Researcher: What surface does this 69-residue minibinder cover? Its target is a HipA N-terminal subdomain 1 domain-containing protein from Bacteria candidate phyla.

Target sequence: MNTLHYKVIYRNGDKIPVEIANFYRDDNGNFVFEYKEQPKYEFPGFDASIKKYKNDHLWEQISFRVPNNIRNQFPNVPPEELLKETGGKLVTDHFEFQFVESV

Starting binder: QPPGVDSWEELEKALREAQKEYPKLTDKMIEEARKIFDEQGGKNVQAVYVDKTGKLYLMSKDFDFVIRQ

Here is the predicted structure of the unmutated complex.
């Protein structure tokens, strides 16, 4: 089973990056977005008062961070795997997805 | 759904800041982005991605405009 795990990071310029959540796939194949305790920043579309979100398909708030042009170049690679290459970074906010290597 | 970009002024500010990290992102590319932003009415540009080579992706709902050096 391929594991998928990203740290969700808020990075604003030269300031120390802040880890706010984990984004991963559970043993049943569901996507999970889970805030750390008392996150300093709220990821768009995910209310920080709710600790853990689970869904059987990828949330649009995450998938849109991979440009359509890139997704179309790799149609057999799901968007959540493409985050490994793009980092999900946008000029228009400060969030990024940092892939966690399994040991 | 991501919120759209509020104004060109805010997007230009973010692009000028990104130039510091991505020197290959030229002033000419930002000017080209301005023209596309204006043509699309602003609201249709939802986000902007810059890759490690400095290529710009002006992201709309259904497709991107890609600007390169």
């Amino acid at each position: 089973m391929n594991t998928l795990h990203y740290k969700v990071i808020y990075r604003n310029g030269d300031k120390i990056p802040v880890e706010i959540a984990n984004f991963y796939r559970d043993d049943n194949g569901n996507f999970v977005f889970e805030y750390k305790e008392q996150p300093k920043y709220e990821f768009p579309g995910f209310d920080a008062s709710i600790k853990k979100y689970k869904n059987d398909h990828l949330w649009e708030q995450i998938s849109f961070r991979v440009p359509n042009n890139i997704r179309n170049q790799f149609p057999n690679v799901p968007p959540e795997e493409l985050l490994k290459e793009t980092g999900g970074k946008l000029v228009t906010d400060h969030f990024e997805f940092q892939f966690v290597e399994s040991v | 759904q991501p919120p759209g970009v509020d104004s060109w002024e805010e997007l230009e500010k973010a692009l000028r800041e990104a130039q510091k990290e991505y020197p290959k992102l030229t002033d000419k590319m930002i000017e080209e982005a301005r023209k596309i932003f204006d043509e699309q009415g602003g609201k249709n540009v939802q986000a902007v991605y810059v890759d490690k080579t400095g290529k710009l992706y002006l992201m709309s709902k259904d497709f991107d405009f890609v600007i390169r050096q």

Modeller: It covers two stretches of the target, F64 to I70 and T86 to V91, which mix hydrophobic side chains with polar groups. The binder meets them mainly with its three strands and first helix. Every structure and binding outcome here is computed rather than measured.

Researcher: Do P to V at position 2 and A to M at position 47 improve binding?

Modeller: No, predicted binding is far worse. In the starting binder, loop residue P2 rests against target F64, and A47 in the first strand meets target F64 and L90. Methionine may be too bulky there, but the mutant has no reliable pose to confirm that.

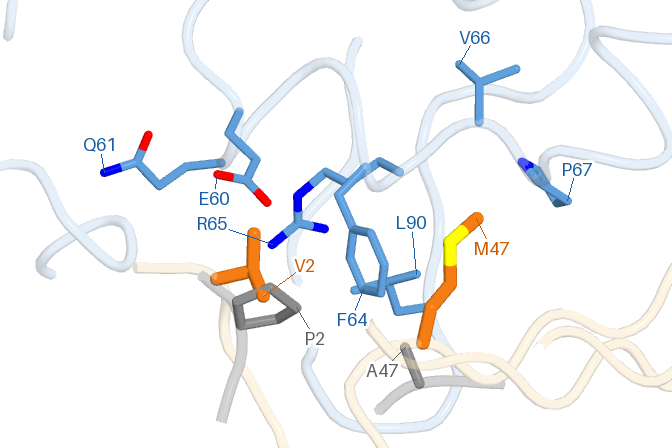
A to M at position 47 and P to V at position 2 near target F64 and L90, with old side chains gray, new ones orange and target residues blue. The close-ups each come from a single predicted structure, whose polar contacts are dashed; the description keeps to bonds found in a majority of the models.

Researcher: Would Y to Q at position 49 and F to W at position 63 leave binding unaffected?

Modeller: No, predicted binding drops. The binder's first-strand Y49 packs against target P67, I70 and T86, whereas glutamine only grazes the target, and the pose shifts. Losing that ring probably matters more than the loop replacement at 63, which has little contact either way.

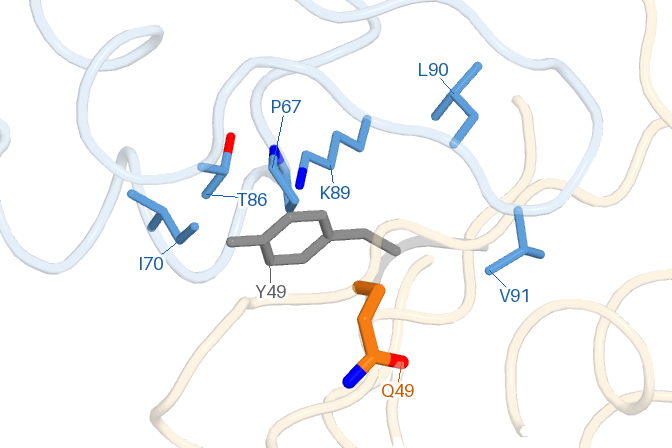
Y to Q at position 49, with target P67, I70 and T86.

Researcher: Is L to W at position 15, with D to S at position 64, an upgrade?

Modeller: No, it's a large predicted downgrade, with no dependable pose. Binder D64, in the third strand, hydrogen-bonds to the backbone of target N68 and N69, which serine may be too short to reach. Tryptophan could also crowd the first helix, where L15 brushes target V91.

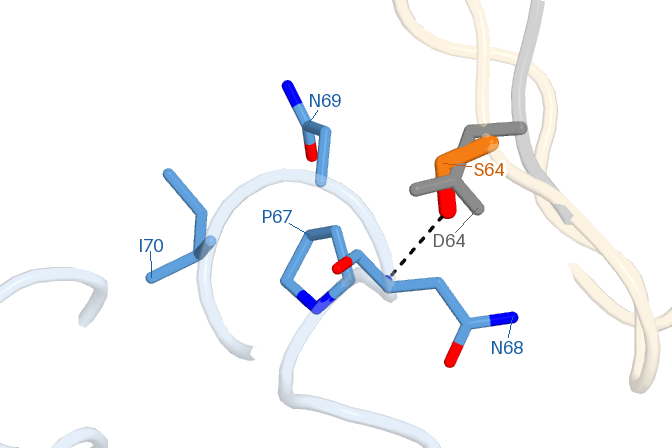
D to S at position 64, with target N68 and N69.

Researcher: Do L to T at position 15 and Y to F at position 49 help?

Modeller: No, modelled binding is worse. Threonine is less hydrophobic than leucine and less suited to a helix, while phenylalanine keeps the ring but loses the hydroxyl. The placement is uncertain, so contacts can't say which matters.

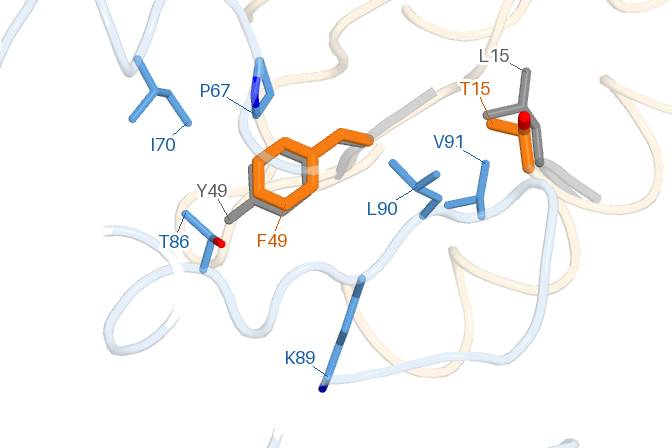
Y to F at position 49 and L to T at position 15, with target P67, T86 and V91.

Researcher: Is binding unaffected by V to T at position 48 and M to D at position 59?

Modeller: No, predicted binding rises, and this mutant replaces the start as the running best. Second-strand M59 lies against target F64, R65, P67 and L90; aspartate instead hydrogen-bonds to the backbone of target N68. The pose shifts: first-strand T48 meets target P67, and the backbone bond to target V91 passes from binder position 48 to A47. The new arrangement apparently outweighs lost packing, including binder Y49's against target P67 and I70.

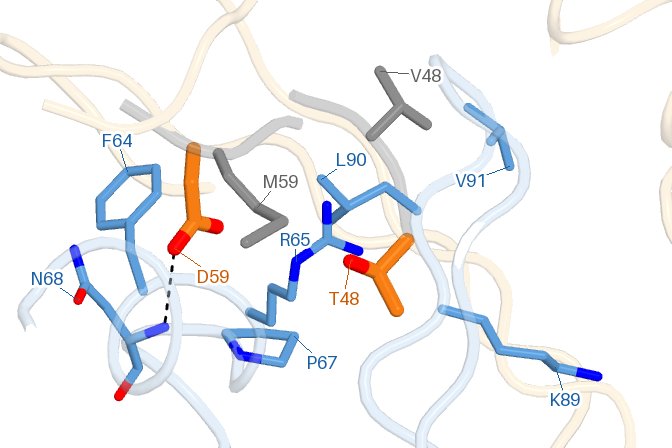
M to D at position 59 and V to T at position 48, with target P67, N68 and V91.

Researcher: Are P to Q at position 3 and Y to W at position 49 an upgrade on that?

Modeller: Yes, a predicted upgrade, and both carry forward. Each position goes from marginal to firm contact. Binder loop residue Q3 lies against target P44 and L90 and hydrogen-bonds to target D93, while binder W49 pairs backbones with target K89. Either could account for the gain.

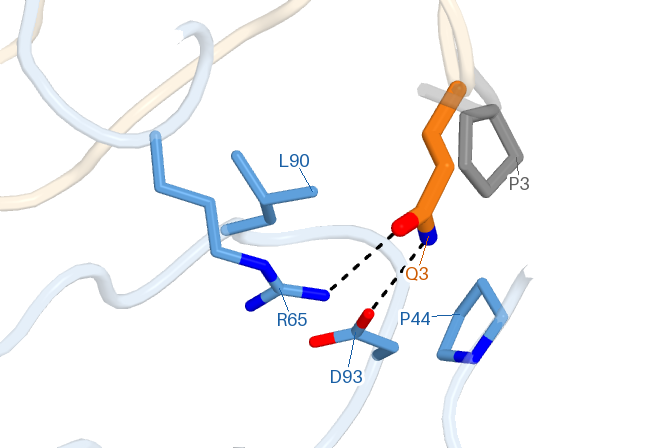
P to Q at position 3, with target P44, L90 and D93.

Researcher: Do L to H at position 11 and F to Q at position 65 improve binding?

Modeller: No, expected binding is much worse, and no trustworthy pose emerges. Binder L11 and F65 only skim target V91 and N69, respectively, so these more polar replacements may be disturbing the binder's own packing.

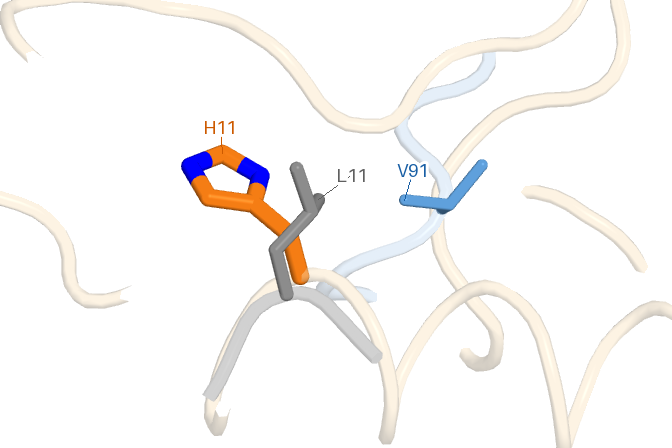
L to H at position 11, laid onto the earlier pose beside target V91.

Researcher: Would L to K at position 11 and K to E at position 52 leave binding unchanged?

Modeller: No, predicted binding falls sharply. The binder's loop residue K52 forms a salt bridge with target E85, which glutamate would likely repel. Lysine also puts charge at a hydrophobic helix position. Without a settled pose, both explanations are tentative.

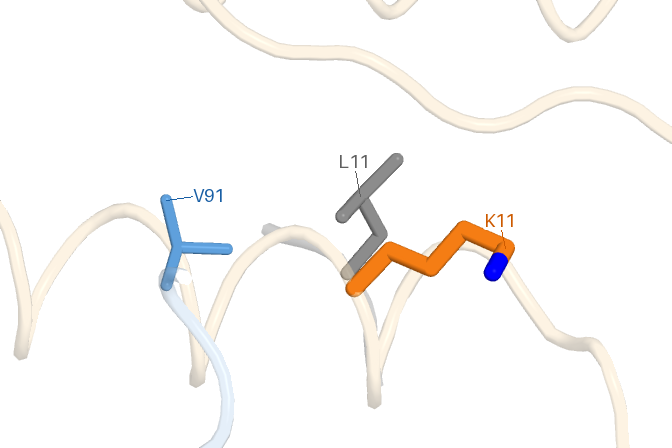
L to K at position 11, laid onto the earlier pose beside target V91.

Researcher: Is Q to K at position 40, with Q to D at position 46, an upgrade?

Modeller: Yes, predicted binding improves, and both join the running best. Position 40, in the second helix, has no steady target contact either way. First-strand D46 loses glutamine's hydrogen bond to the backbone of target F64, and binder Q3 loses packing, though binder D64 gains a hydrogen bond to target N68. The contacts don't clearly explain the improvement.

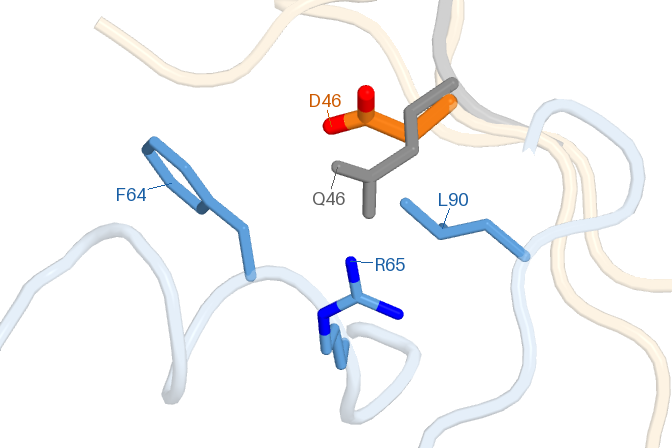
Q to D at position 46, with target F64 and L90.

Researcher: Do A to G at position 47, V to I at position 50 and L to K at position 56 help?

Modeller: No, computed binding is far worse, with the pose unresolved. Glycine may loosen the binder strand that pairs with target V91. Isoleucine adds bulk where valine meets target T86, and lysine charges a second-strand position near that hydrophobic V91.

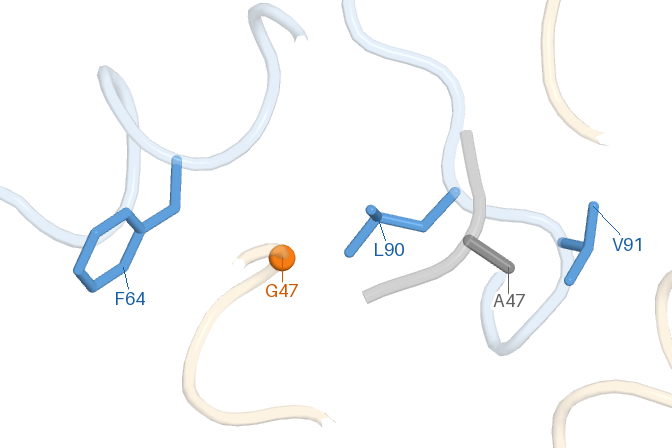
A to G at position 47, laid onto the earlier pose beside target F64, L90 and V91.

Researcher: Is it true that L to I at position 15 and E to D at position 21 leave binding unaffected?

Modeller: No, predicted binding drops steeply. In the running best, L15 packs against target V91 and E21 forms a salt bridge with target R11. Isoleucine hardly reaches its partner, the shorter aspartate loses the bridge, and binder W49 loses its backbone bond. Shape and reach seem to matter along this helix, even when the chemistry is similar.

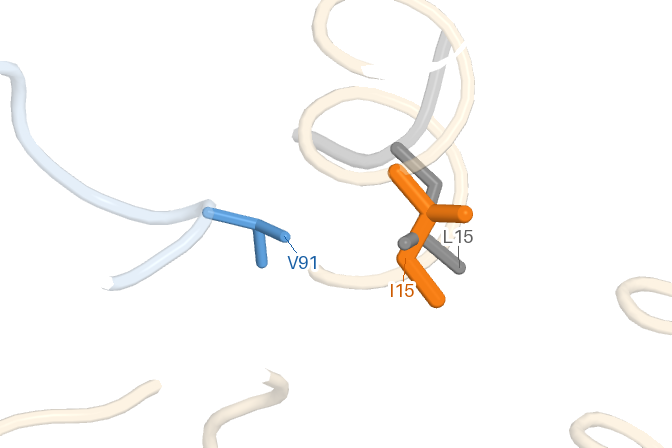
L to I at position 15, with target V91.

Researcher: Are L to W at position 15, V to G at position 50 and L to F at position 56 an upgrade?

Modeller: No, a large predicted downgrade. Neither new ring packs well against target V91, and glycine gives up valine's packing against target T86. Hydrogen bonds to target K89 and N68 also disappear, suggesting a poorer fit across the site.

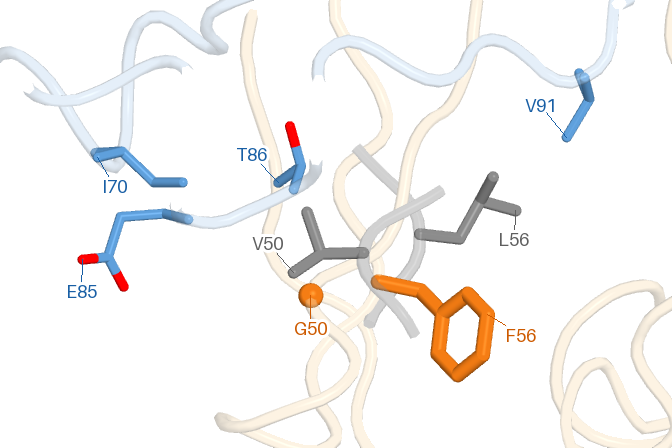
V to G at position 50 and L to F at position 56, with target T86 and V91.

Researcher: Do A to E at position 47 and F to L at position 65 improve binding?

Modeller: No, modelled binding is far worse, and the mutant can't be placed reliably. Binder position 65 has little target contact, so the likelier cause is a long, charged glutamate where alanine fits against target V91.

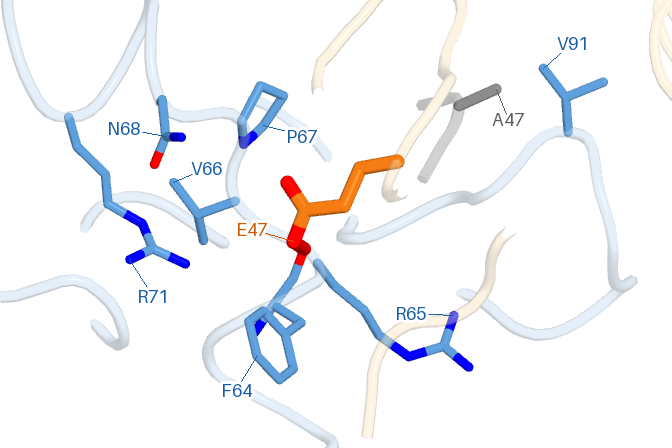
A to E at position 47, with target F64, P67 and V91.

Researcher: Would Y to T at position 57 and D to Y at position 64 leave binding as it is?

Modeller: No, predicted binding falls a long way. Threonine probably can't cover target P67, N69 and I70 as the binder's second-strand Y57 does, and a bulky tyrosine may break aspartate's hydrogen bond to target N68. The new contacts are uncertain.

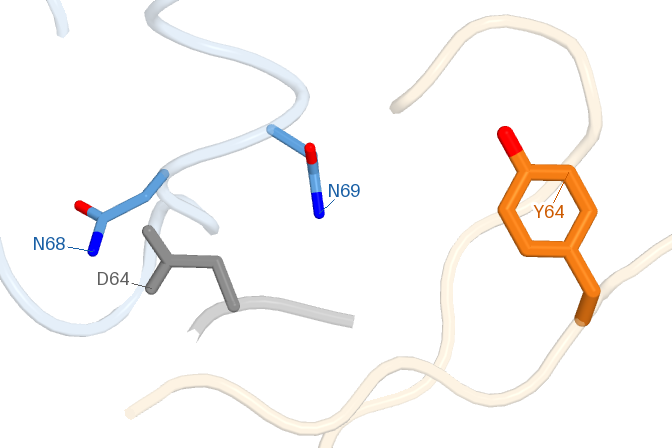
D to Y at position 64, laid onto the earlier pose beside target N68 and N69.

Researcher: Are V to F at position 5, L to V at position 11 and D to T at position 64 an upgrade?

Modeller: No, they're a severe predicted downgrade, without a credible pose. Binder V5 and L11 only graze the target, so their replacements may affect the fold. Threonine, like serine and tyrosine, lacks the carboxylate that seems to suit target N68.

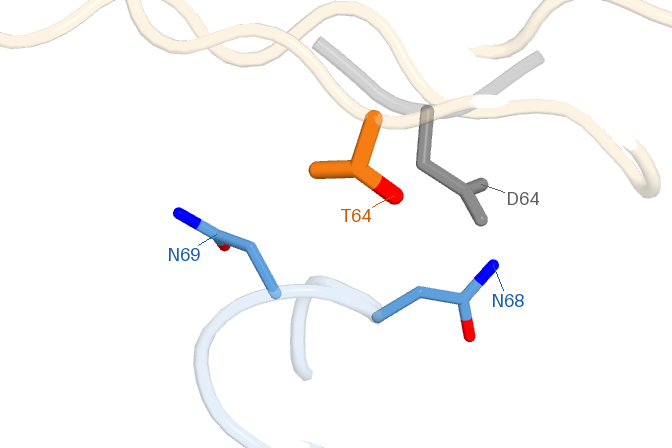
D to T at position 64, with target N68 and N69.

Researcher: Do E to R at position 21 and A to D at position 47 improve binding?

Modeller: No, expected binding is much worse. Arginine could repel target R11, glutamate's salt-bridge partner, while aspartate brings charge against target V91. The pose is too uncertain to confirm either.

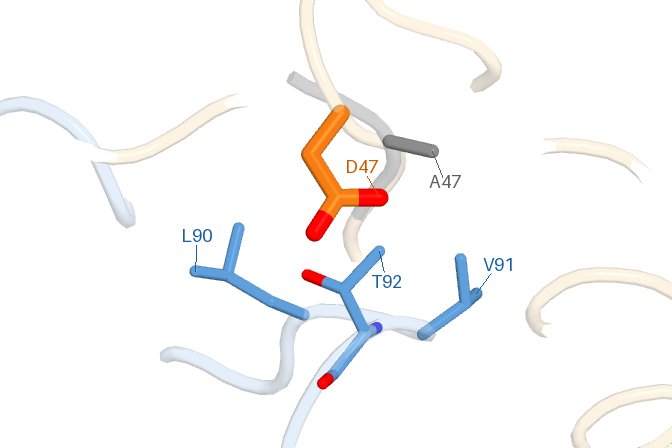
A to D at position 47, laid onto the earlier pose beside target L90, V91 and T92.

Researcher: Would A to F at position 18, E to L at position 21 and F to L at position 65 leave binding unaffected?

Modeller: No, predicted binding rises, and all three are kept. On the binder's first helix, A18 meets only target V91, whereas phenylalanine also covers target K89. Leucine at 21 trades the salt bridge for packing against target N12 and G13, while position 65 still only brushes target N69. Broader hydrophobic contact plausibly explains the gain.

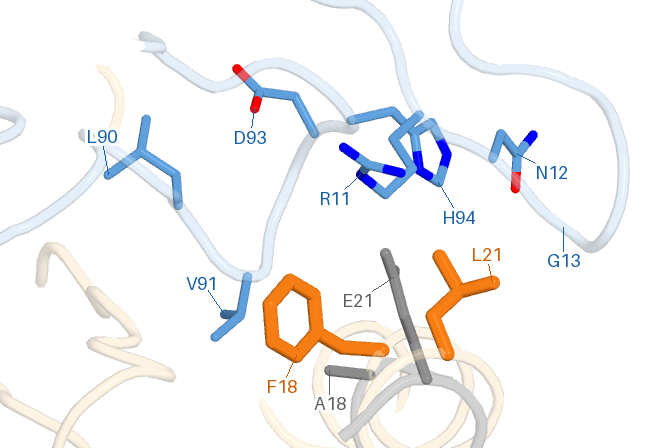
E to L at position 21 and A to F at position 18, with target R11, N12, G13 and V91.

Researcher: Which design is best overall?

Modeller: That last mutant, which has a confident modelled interface and far better predicted binding than the start.

Final binder: QPQGVDSWEELEKALREFQKLYPKLTDKMIEEARKIFDEKGGKNVDATWVDKTGKLYLDSKDFDLVIRQ

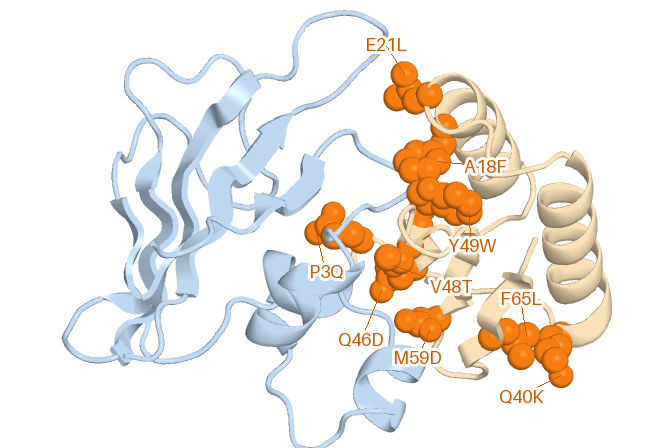
The final complex, with the target pale blue, the binder pale orange and side chains that differ from the start as orange spheres.

Researcher: So what does this target want from a binder?

Modeller: The predictions favor backbone pairing surrounded by hydrophobic packing. Binder A47 and W49 pair with target V91 and K89, with a small alanine preferred at 47. Binder A14, L15 and F18 close around target V91, V50 covers target T86, and L21 reaches target N12 and G13.

Across the site, they favor the binder's aromatic Y57 over target P67, N69 and I70, T48 beside target P67, and aspartates at 59 and 64 hydrogen-bonding to target N68. A positive K52 complements target E85.

They disfavor glycine, bulk or charge at binder position 47, and replacing binder L11, L15, V50, Y57 or D64. Every mutant combines replacements, so each of these single-position preferences remains an inference.